Q: The target is a transcriptional regulator from Bacteroidota, possibly just one domain of it: MKLVIVTAVEEFQKDVLKLFKNSNIQNFSSSDIDGHKNSAPVLMASSWFPGEKFGNESRLFFSFTNDENIDVLFLQIKEFNNQLETNNPIKAVVVPIEKFI

The starting antibody Fv, with heavy (HC) and light (LC) chains each numbered sequentially: VH: EVQLQESGPSLVKPSQTLSLTCSVTGDSDTIFFWSWIRKFPGNKLEYMGYINKGGKTEYHPSLKSRISITRDTSKNQYYLQLNSVTTEDTATYYCARSGLEYWGQGTSVTVSS VL: DIVLTQSPATLSVTPGDSVSLSCRASQSIDLFLHWYQQKSHESPRLLIKYAKFLQSGIPSRFSGSGSGTDFTLSINSVETEDFGMYFCQQTGNLPYTFGGGTKLEIK

Structure prediction before any mutation:
Amino acid sequence: MKLVIVTAVEEFQKDVLKLFKNSNIQNFSSSDIDGHKNSAPVLMASSWFPGEKFGNESRLFFSFTNDENIDVLFLQIKEFNNQLETNNPIKAVVVPIEKFI
Amino acid sequence: EVQLQESGPSLVKPSQTLSLTCSVTGDSDTIFFWSWIRKFPGNKLEYMGYINKGGKTEYHPSLKSRISITRDTSKNQYYLQLNSVTTEDTATYYCARSGLEYWGQGTSVTVSS
Amino acid sequence: DIVLTQSPATLSVTPGDSVSLSCRASQSIDLFLHWYQQKSHESPRLLIKYAKFLQSGIPSRFSGSGSGTDFTLSINSVETEDFGMYFCQQTGNLPYTFGGGTKLEIK
């Protein structure tokens, strides 16, 4: 079991929900966040906090799930970002769990 | 349940424009994009292009000069225009919702004098 | 364009046989390969997404494997409803392309 974290601008909230559903990720938590970027040009922004200089409405999603679901999710996110060509692509990371209660 | 239905003429003359409509009924839950695909005689499939939720289109390069894919979100309809058709455009045309496994029934179009 | 080459073009089998269908890509498409079934007078049906992920409602006798350029669809113990056309499709690079298909027919 691993922790997957996804961040996206608010306009992609419904899309992330569909990506989770299609990845068989049925249980997750989300929170509103403000995304910030440095005002300097940052090509292919790799920030976990997508948005404008003064913050944009964004959401953070996370779930504890298995590798198969994560693999499907990452493939879908890669496909989504490639097809949409946005300055604010969906970002995701997977983290191993050292301790869990 | 989502259902897709293609409609349009079954016969089009060479040099005319083929215009097809994809009507979507049921849960119109869309993720990324809506596609047009055609199946030629001899069972060859061609991915013609798509339109995504933001209205951006991508077209097969061989069709780019002749194809237009549009949508009317108020009617939940997606449209294909293929200009200057020839007999080589004779095919069964499908609309599909990529990523969600929904295809229309297909509509047969013959391009003939 | 990425060319997907499916082989064999036709595969004649008896119900109960196990079969493998090949799809080769002209360049790497990672896992962005999908398998469809199309029976006569029906629309294509998605069987497997991303090379190996079986779609909901598809019998477990279907499985997929491979990555990069070489992909396989396997049917363990073919049933009479399995006869028809099988297509691979890639979404790794634009334009998206289909293979030429494999016809699975009764011997």

A: All structures here, and every rise, fall or tie in ranking, are computed estimates rather than measurements.

Q: The first trial is LC Leu31→His, in CDR-L1, where the leucine rests against Leu75 on a target helix. What happens?

A: The design ranks far lower than the start, and no reliable pose emerges. Two leucines make a good hydrophobic match, so the more polar, rigid histidine probably suits this spot poorly. The start remains the running best.

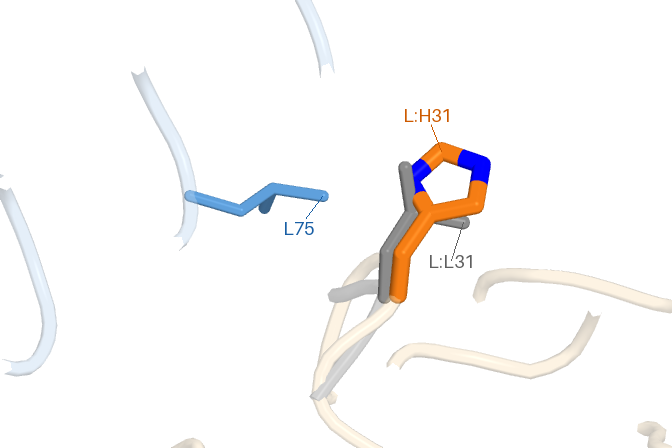
LC Leu31→His beside target Leu75, with the old side chain gray, the new one orange and the target's residues blue. Only one of the repeated predictions is pictured each time, with dashes for its possible hydrogen bonds; the text counts only contacts that most of the models share.

Q: What about HC Ile31→Val with HC Lys53→Tyr? The isoleucine, in CDR-H1, grazes target Asp15 and Phe80, and the lysine, in CDR-H2, forms a salt bridge with that aspartate.

A: The ranking is about level, so neither is kept. Neither new residue holds a steady contact with the target. The salt bridge seems dispensable, perhaps because water competes well for surface charges.

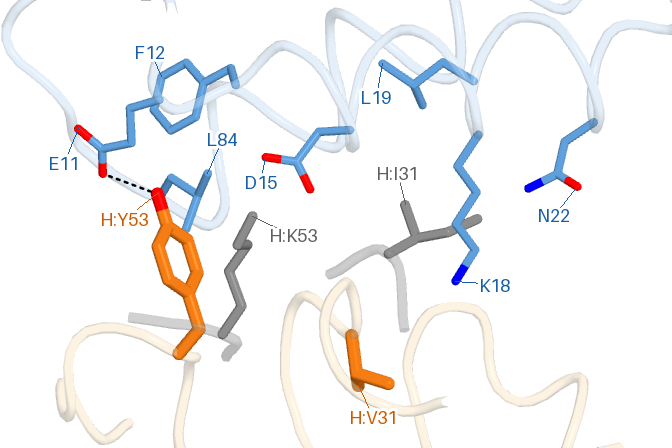
HC Ile31→Val and Lys53→Tyr, with target residues including Asp15, Lys18 and Leu19.

Q: LC Phe53, in CDR-L2, lies against target Glu68 and Val72. How does LC Phe53→Leu fare?

A: It ranks far lower, with no dependable placement on the target. Leucine is still hydrophobic, so the likely loss is the broad, flat ring covering this stretch of helix.

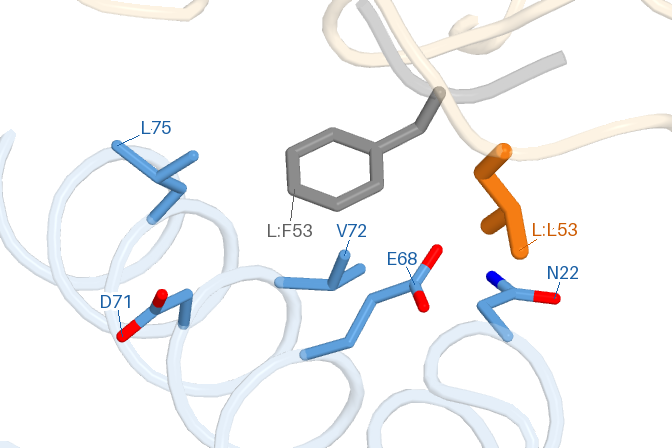
LC Phe53→Leu near target Glu68, Val72 and Leu75.

Q: Next is LC Phe53→Tyr, at that same contact, together with LC Tyr50→Ser. Tyr50, also in CDR-L2, touches target Leu75 and Gln76 and hydrogen-bonds to Glu79.

A: This pair ranks lower, and its pose is uncertain. I suspect the serine, which has no ring and far less reach, since position 53 stays aromatic. The trial cannot separate the two, though.

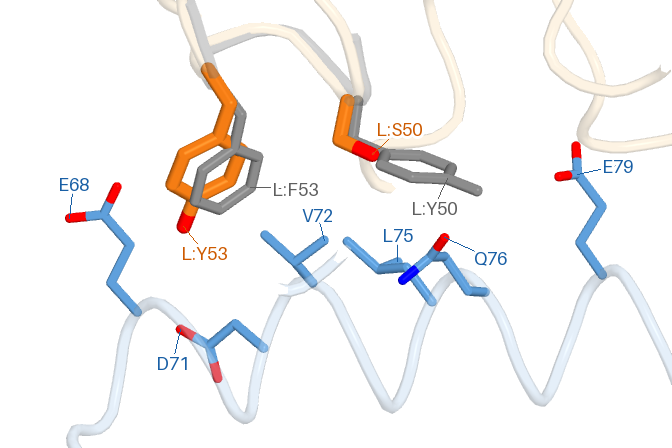
LC Tyr50→Ser and Phe53→Tyr, overlaid on the earlier pose, near target Val72, Leu75 and Glu79.

Q: And LC Phe53→Arg alone, replacing the ring beside target Glu68 and Val72?

A: The ranking drops far lower, without a trustworthy pose. Arginine could in principle pair with the glutamate, but a flexible, charged side chain probably covers the valine less well than a ring does.

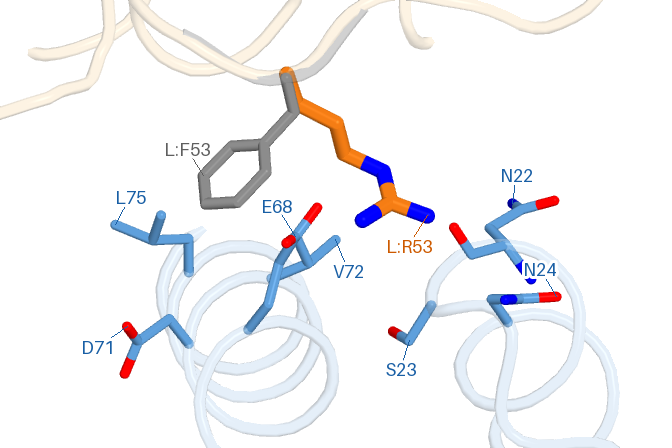
LC Phe53→Arg, overlaid on the earlier pose, near target Glu68, Asp71 and Val72.

Q: HC Asn52, in CDR-H2, only brushes target Gln83. What does HC Asn52→His do?

A: It ranks higher and becomes the running best. The histidine hydrogen-bonds to target Asp15 and leans on Leu84, in a target loop. Nearby, HC Phe33 gains contact with target Phe80, HC Tyr50 hydrogen-bonds to the backbone of target Gln83, and HC Lys56 meets target Leu84. A ring with polar nitrogens seems well suited to a site that offers both a carboxylate and a hydrophobic side chain.

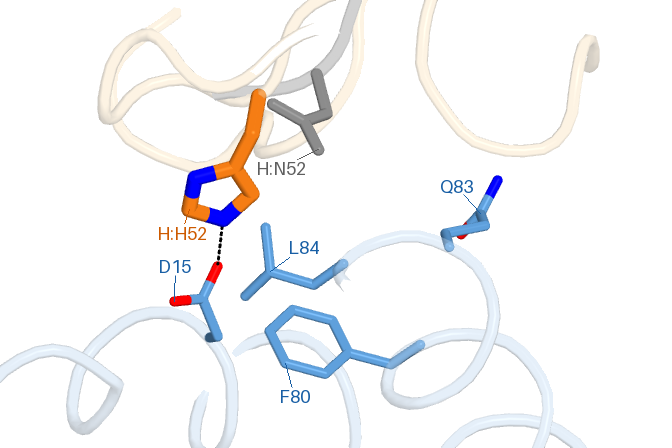
HC Asn52→His among target Asp15, Phe80, Gln83 and Leu84.

Q: Building on that, take HC Phe33→Ile, LC Leu31→Thr and LC Tyr50→Ser. In CDR-H1, Phe33 sits against target Phe80 and Gln83. Both LC residues touch target Leu75, and Tyr50 also reaches Gln76 and Glu79.

A: Together they rank far lower than the running best, and the complex has no clear arrangement. Each mutation shrinks a contacting side chain, so lost packing is plausible, but none can be singled out.

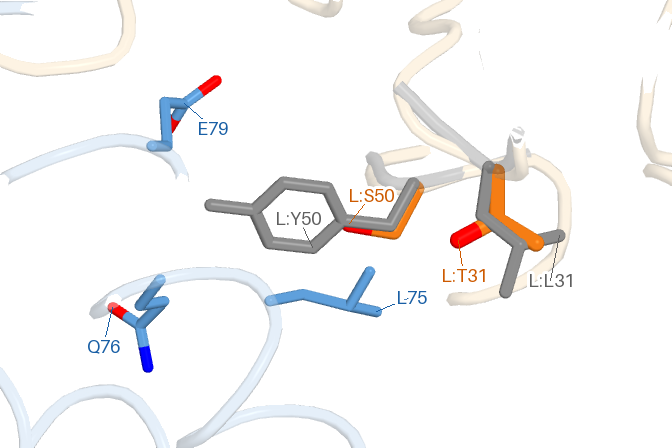
LC Leu31→Thr and Tyr50→Ser, overlaid on the earlier pose, near target Leu75, Gln76 and Glu79.

Q: How about HC Thr30→Ser, LC Tyr50→Arg and LC Phe53→Leu? The backbone of Thr30, in CDR-H1, hydrogen-bonds to target Lys18, while the LC rings line the target helix from Glu68 to Glu79.

A: Far lower is the result, with no credible pose. Serine can offer the same backbone bond, so removing both rings is the likelier cause, especially as LC Phe53→Leu is already costly alone.

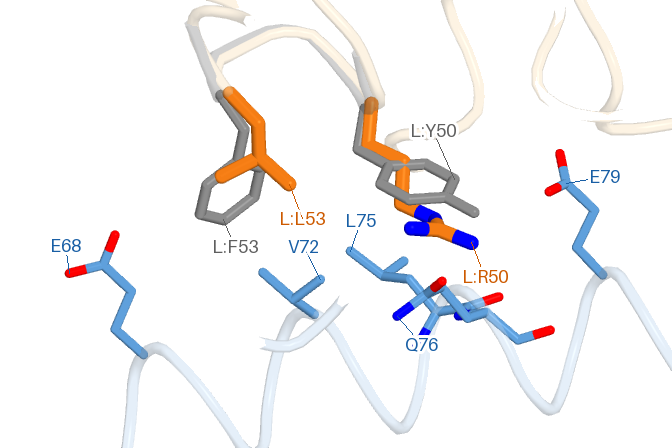
LC Tyr50→Arg and Phe53→Leu, overlaid on the earlier pose, near target Glu68, Val72, Leu75 and Glu79.

Q: Another trial pairs LC Tyr50→Leu with LC Leu94→Phe. The tyrosine hydrogen-bonds to target Glu79 and touches Leu75 and Gln76; Leu94, in CDR-L3, skims target Asn82.

A: The pair ranks far lower and finds no settled position. Leucine at 50 cannot make the hydrogen bond, which may explain the drop, although the added bulk at 94 could contribute.

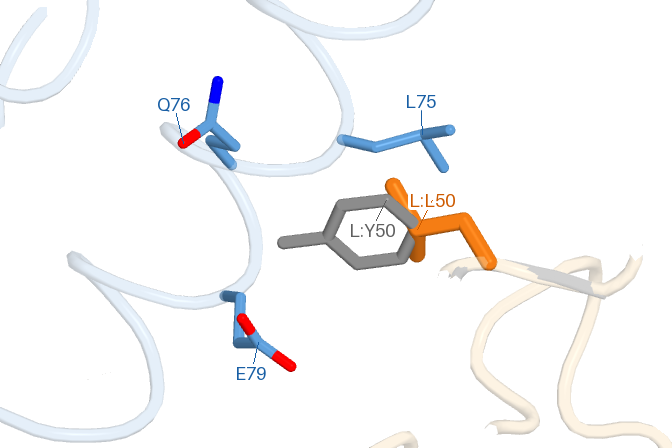
LC Tyr50→Leu, overlaid on the earlier pose, near target Leu75, Gln76 and Glu79.

Q: What of HC Phe32→Tyr, HC Ser98→Pro and LC Tyr50→Phe? Phe32, in CDR-H1, nestles against target Asp15, Lys18, Leu19 and Phe80. Ser98, in CDR-H3, grazes target Lys18, and Tyr50 has its bond to target Glu79.

A: This variant ranks far lower, its pose unresolved. Phenylalanine at LC 50 lacks the bonding hydroxyl, tyrosine at HC 32 brings a hydroxyl into partly hydrophobic surroundings, and proline may distort CDR-H3. Any of these could be responsible.

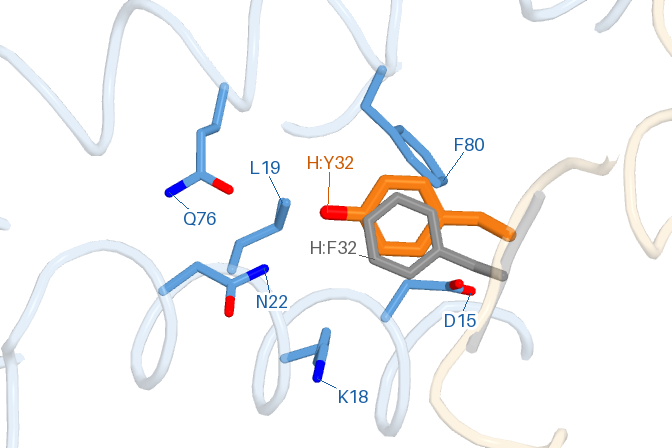
HC Phe32→Tyr among target Asp15, Lys18, Leu19 and Phe80.

Q: Now consider HC Lys56→Leu, LC Leu31→Tyr and LC Tyr50→Met. Lys56, in CDR-H2, touches target Leu84 and hydrogen-bonds to its backbone. The LC residues share target Leu75, with Tyr50 also bonded to Glu79.

A: These land far lower too, with no convincing pose. The new side chains at HC 56 and LC 50 cannot donate hydrogen bonds, and tyrosine may be too large at LC 31. Their separate effects are unknown.

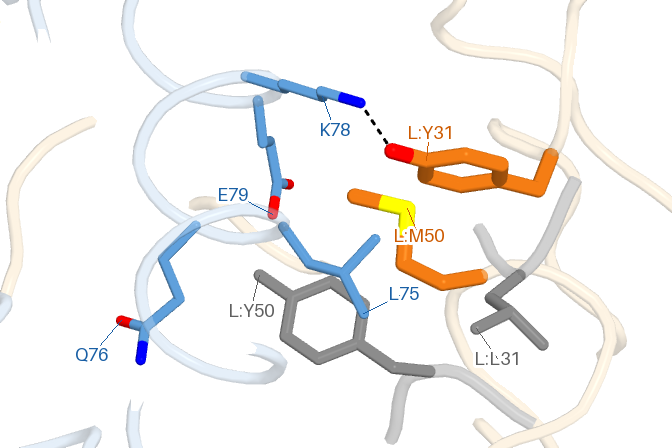
LC Leu31→Tyr and Tyr50→Met near target Leu75, Gln76, Lys78 and Glu79.

Q: What follows from HC Phe33→Ile, LC Lys49→Asp and LC Leu94→Ser? Phe33 contacts target Phe80 and Gln83. Lys49, a framework residue, lightly touches target Glu79, and Leu94 brushes target Asn82.

A: The trio ranks far lower and cannot be placed reliably. Losing the ring at HC 33 is one candidate cause. Another is repulsion between the new aspartate and target Glu79.

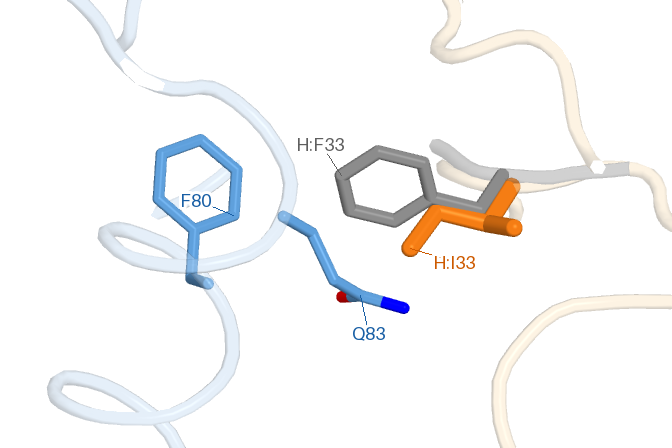
HC Phe33→Ile, overlaid on the earlier pose, near target Phe80 and Gln83.

Q: And HC Lys56→Gln with LC Phe32→Tyr? The lysine contacts target Leu84 and its backbone. The phenylalanine, in CDR-L1, lies across target Leu75, Lys78 and Glu79.

A: This combination ranks higher, and both mutations join HC His52 in the running best. The glutamine stays against target Leu84 and hydrogen-bonds to the backbone of Glu85. The tyrosine still covers target Leu75 and Glu79 and adds a hydrogen bond to the Leu75 backbone. Each keeps packing while offering a polar group to the target's main chain, which may explain the gain, though the credit cannot be divided.

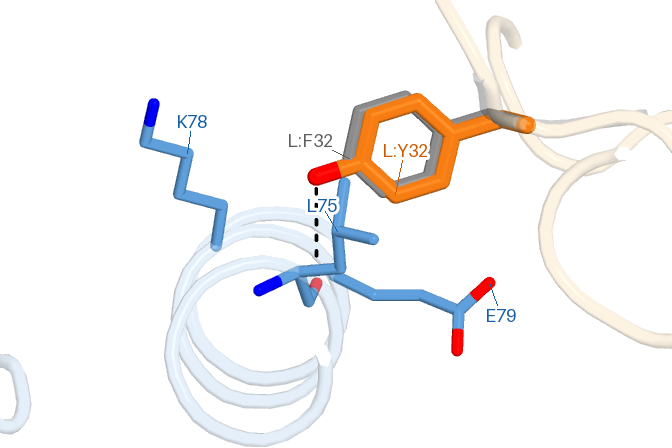
LC Phe32→Tyr beside target Leu75, Lys78 and Glu79.

Q: From there come HC Thr30→Gly, HC Ser98→Asp and LC Phe53→Tyr. At this point Thr30 only grazes target Lys18, Ser98 has no lasting target contact, and Phe53 rests on target Glu68 and Val72.

A: The design ranks higher, and all three are carried into the running best. The aspartate forms a salt bridge with target Lys18, and the glycine's backbone hydrogen-bonds to the same lysine. The tyrosine preserves the contacts with target Glu68 and Val72, consistent with a need for a ring there. Better engagement of the lysine is a plausible reason, but no mutation is tested alone.

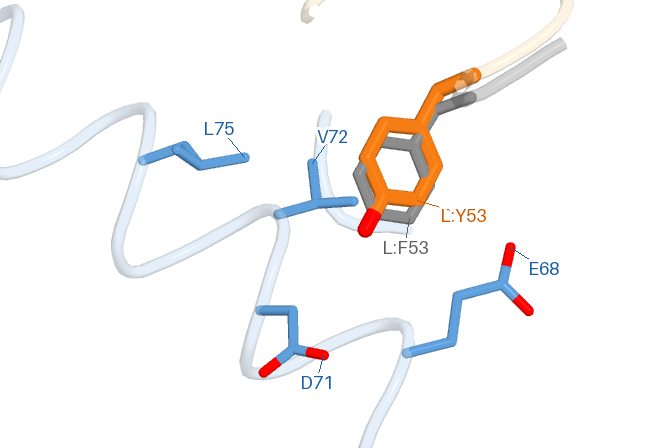
LC Phe53→Tyr near target Glu68, Asp71, Val72 and Leu75.

Q: How do HC Glu101→Gln and LC Leu94→Lys compare? The glutamate, in CDR-H3, has a faint contact with target Lys18, as the leucine does with target Asn82.

A: The ranking is essentially unchanged, and the running best stands. The lysine hydrogen-bonds to the backbone of target Asn82, while the glutamine makes no steady contact. LC Tyr32 loses a contact it has by now with target Lys78, and LC Thr91 loses its packing against target Glu79, so gains and losses may cancel.

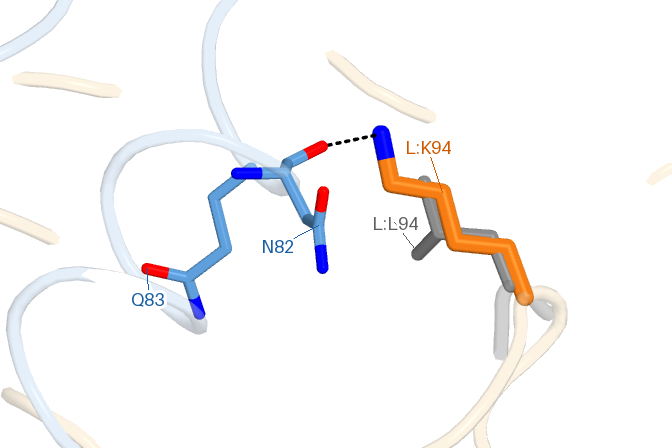
LC Leu94→Lys near target Asn82 and Gln83.

Q: What about LC Tyr50→Asp with LC Tyr96→Ser? Tyr50 touches target Leu75 and Gln76 and bonds to Glu79. Tyr96, in CDR-L3, sits just within reach of target Glu79 and Gln83.

A: They rank far lower, with no well-defined pose. Two rings disappear, and the aspartate would put negative charge near target Glu79, so both lost packing and repulsion are plausible.

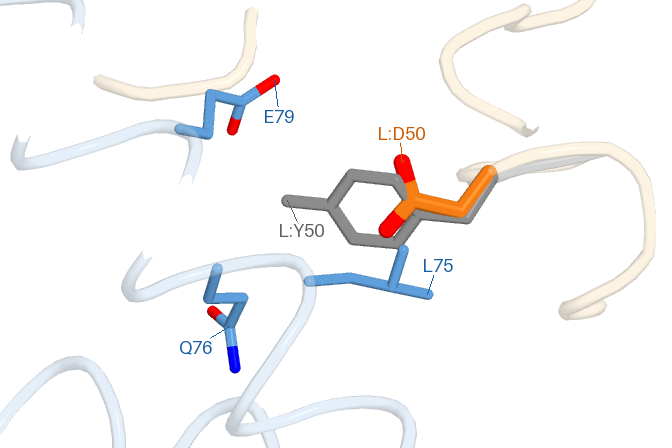
LC Tyr50→Asp, overlaid on the earlier pose, near target Leu75, Gln76 and Glu79.

Q: Which design comes out best overall?

A: The one carrying HC Thr30→Gly, Asn52→His, Lys56→Gln and Ser98→Asp, with LC Phe32→Tyr and Phe53→Tyr. It ranks far higher than the start, and its predicted interface is moderately confident.

Its sequence is: VH: EVQLQESGPSLVKPSQTLSLTCSVTGDSDGIFFWSWIRKFPGNKLEYMGYIHKGGQTEYHPSLKSRISITRDTSKNQYYLQLNSVTTEDTATYYCARDGLEYWGQGTSVTVSS VL: DIVLTQSPATLSVTPGDSVSLSCRASQSIDLYLHWYQQKSHESPRLLIKYAKYLQSGIPSRFSGSGSGTDFTLSINSVETEDFGMYFCQQTGNLPYTFGGGTKLEIK

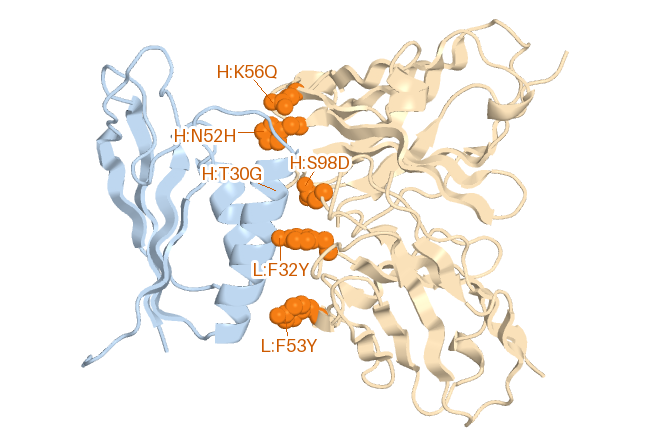
The whole final complex, with the target pale blue, the binder pale orange and side chains that differ from the start as orange spheres.

Q: What does this target want from a binder?

A: Along the target helix bearing Val72, Leu75 and Glu79, the predictions favor close packing with well-placed hydroxyls: leucine at LC 31, an aromatic ring at LC 53, and tyrosines at LC 32 and 50. LC Tyr50 and Thr91 both hydrogen-bond to target Glu79. Every variant lacking LC Tyr50 ranks lower, although each also carries other mutations.

On the HC side, they favor histidine at 52, bridging target Asp15 and Leu84, which is the only gain traced to a single mutation. The best design also keeps HC Phe32 against target Lys14, Asp15 and Lys18, and HC Phe33 against target Phe80, Gln83 and Leu84. HC Tyr50 and Gln56 bond to the target's backbone, while HC Asp98 and the backbone of HC Gly30 engage target Lys18.

The predictions argue against histidine at LC 31 and leucine or arginine at LC 53. Less directly, they discourage stripping other contacting rings or placing negative charge beside target Glu79. They favor keeping the packed core and adding polar contacts from positions that make little use of the target.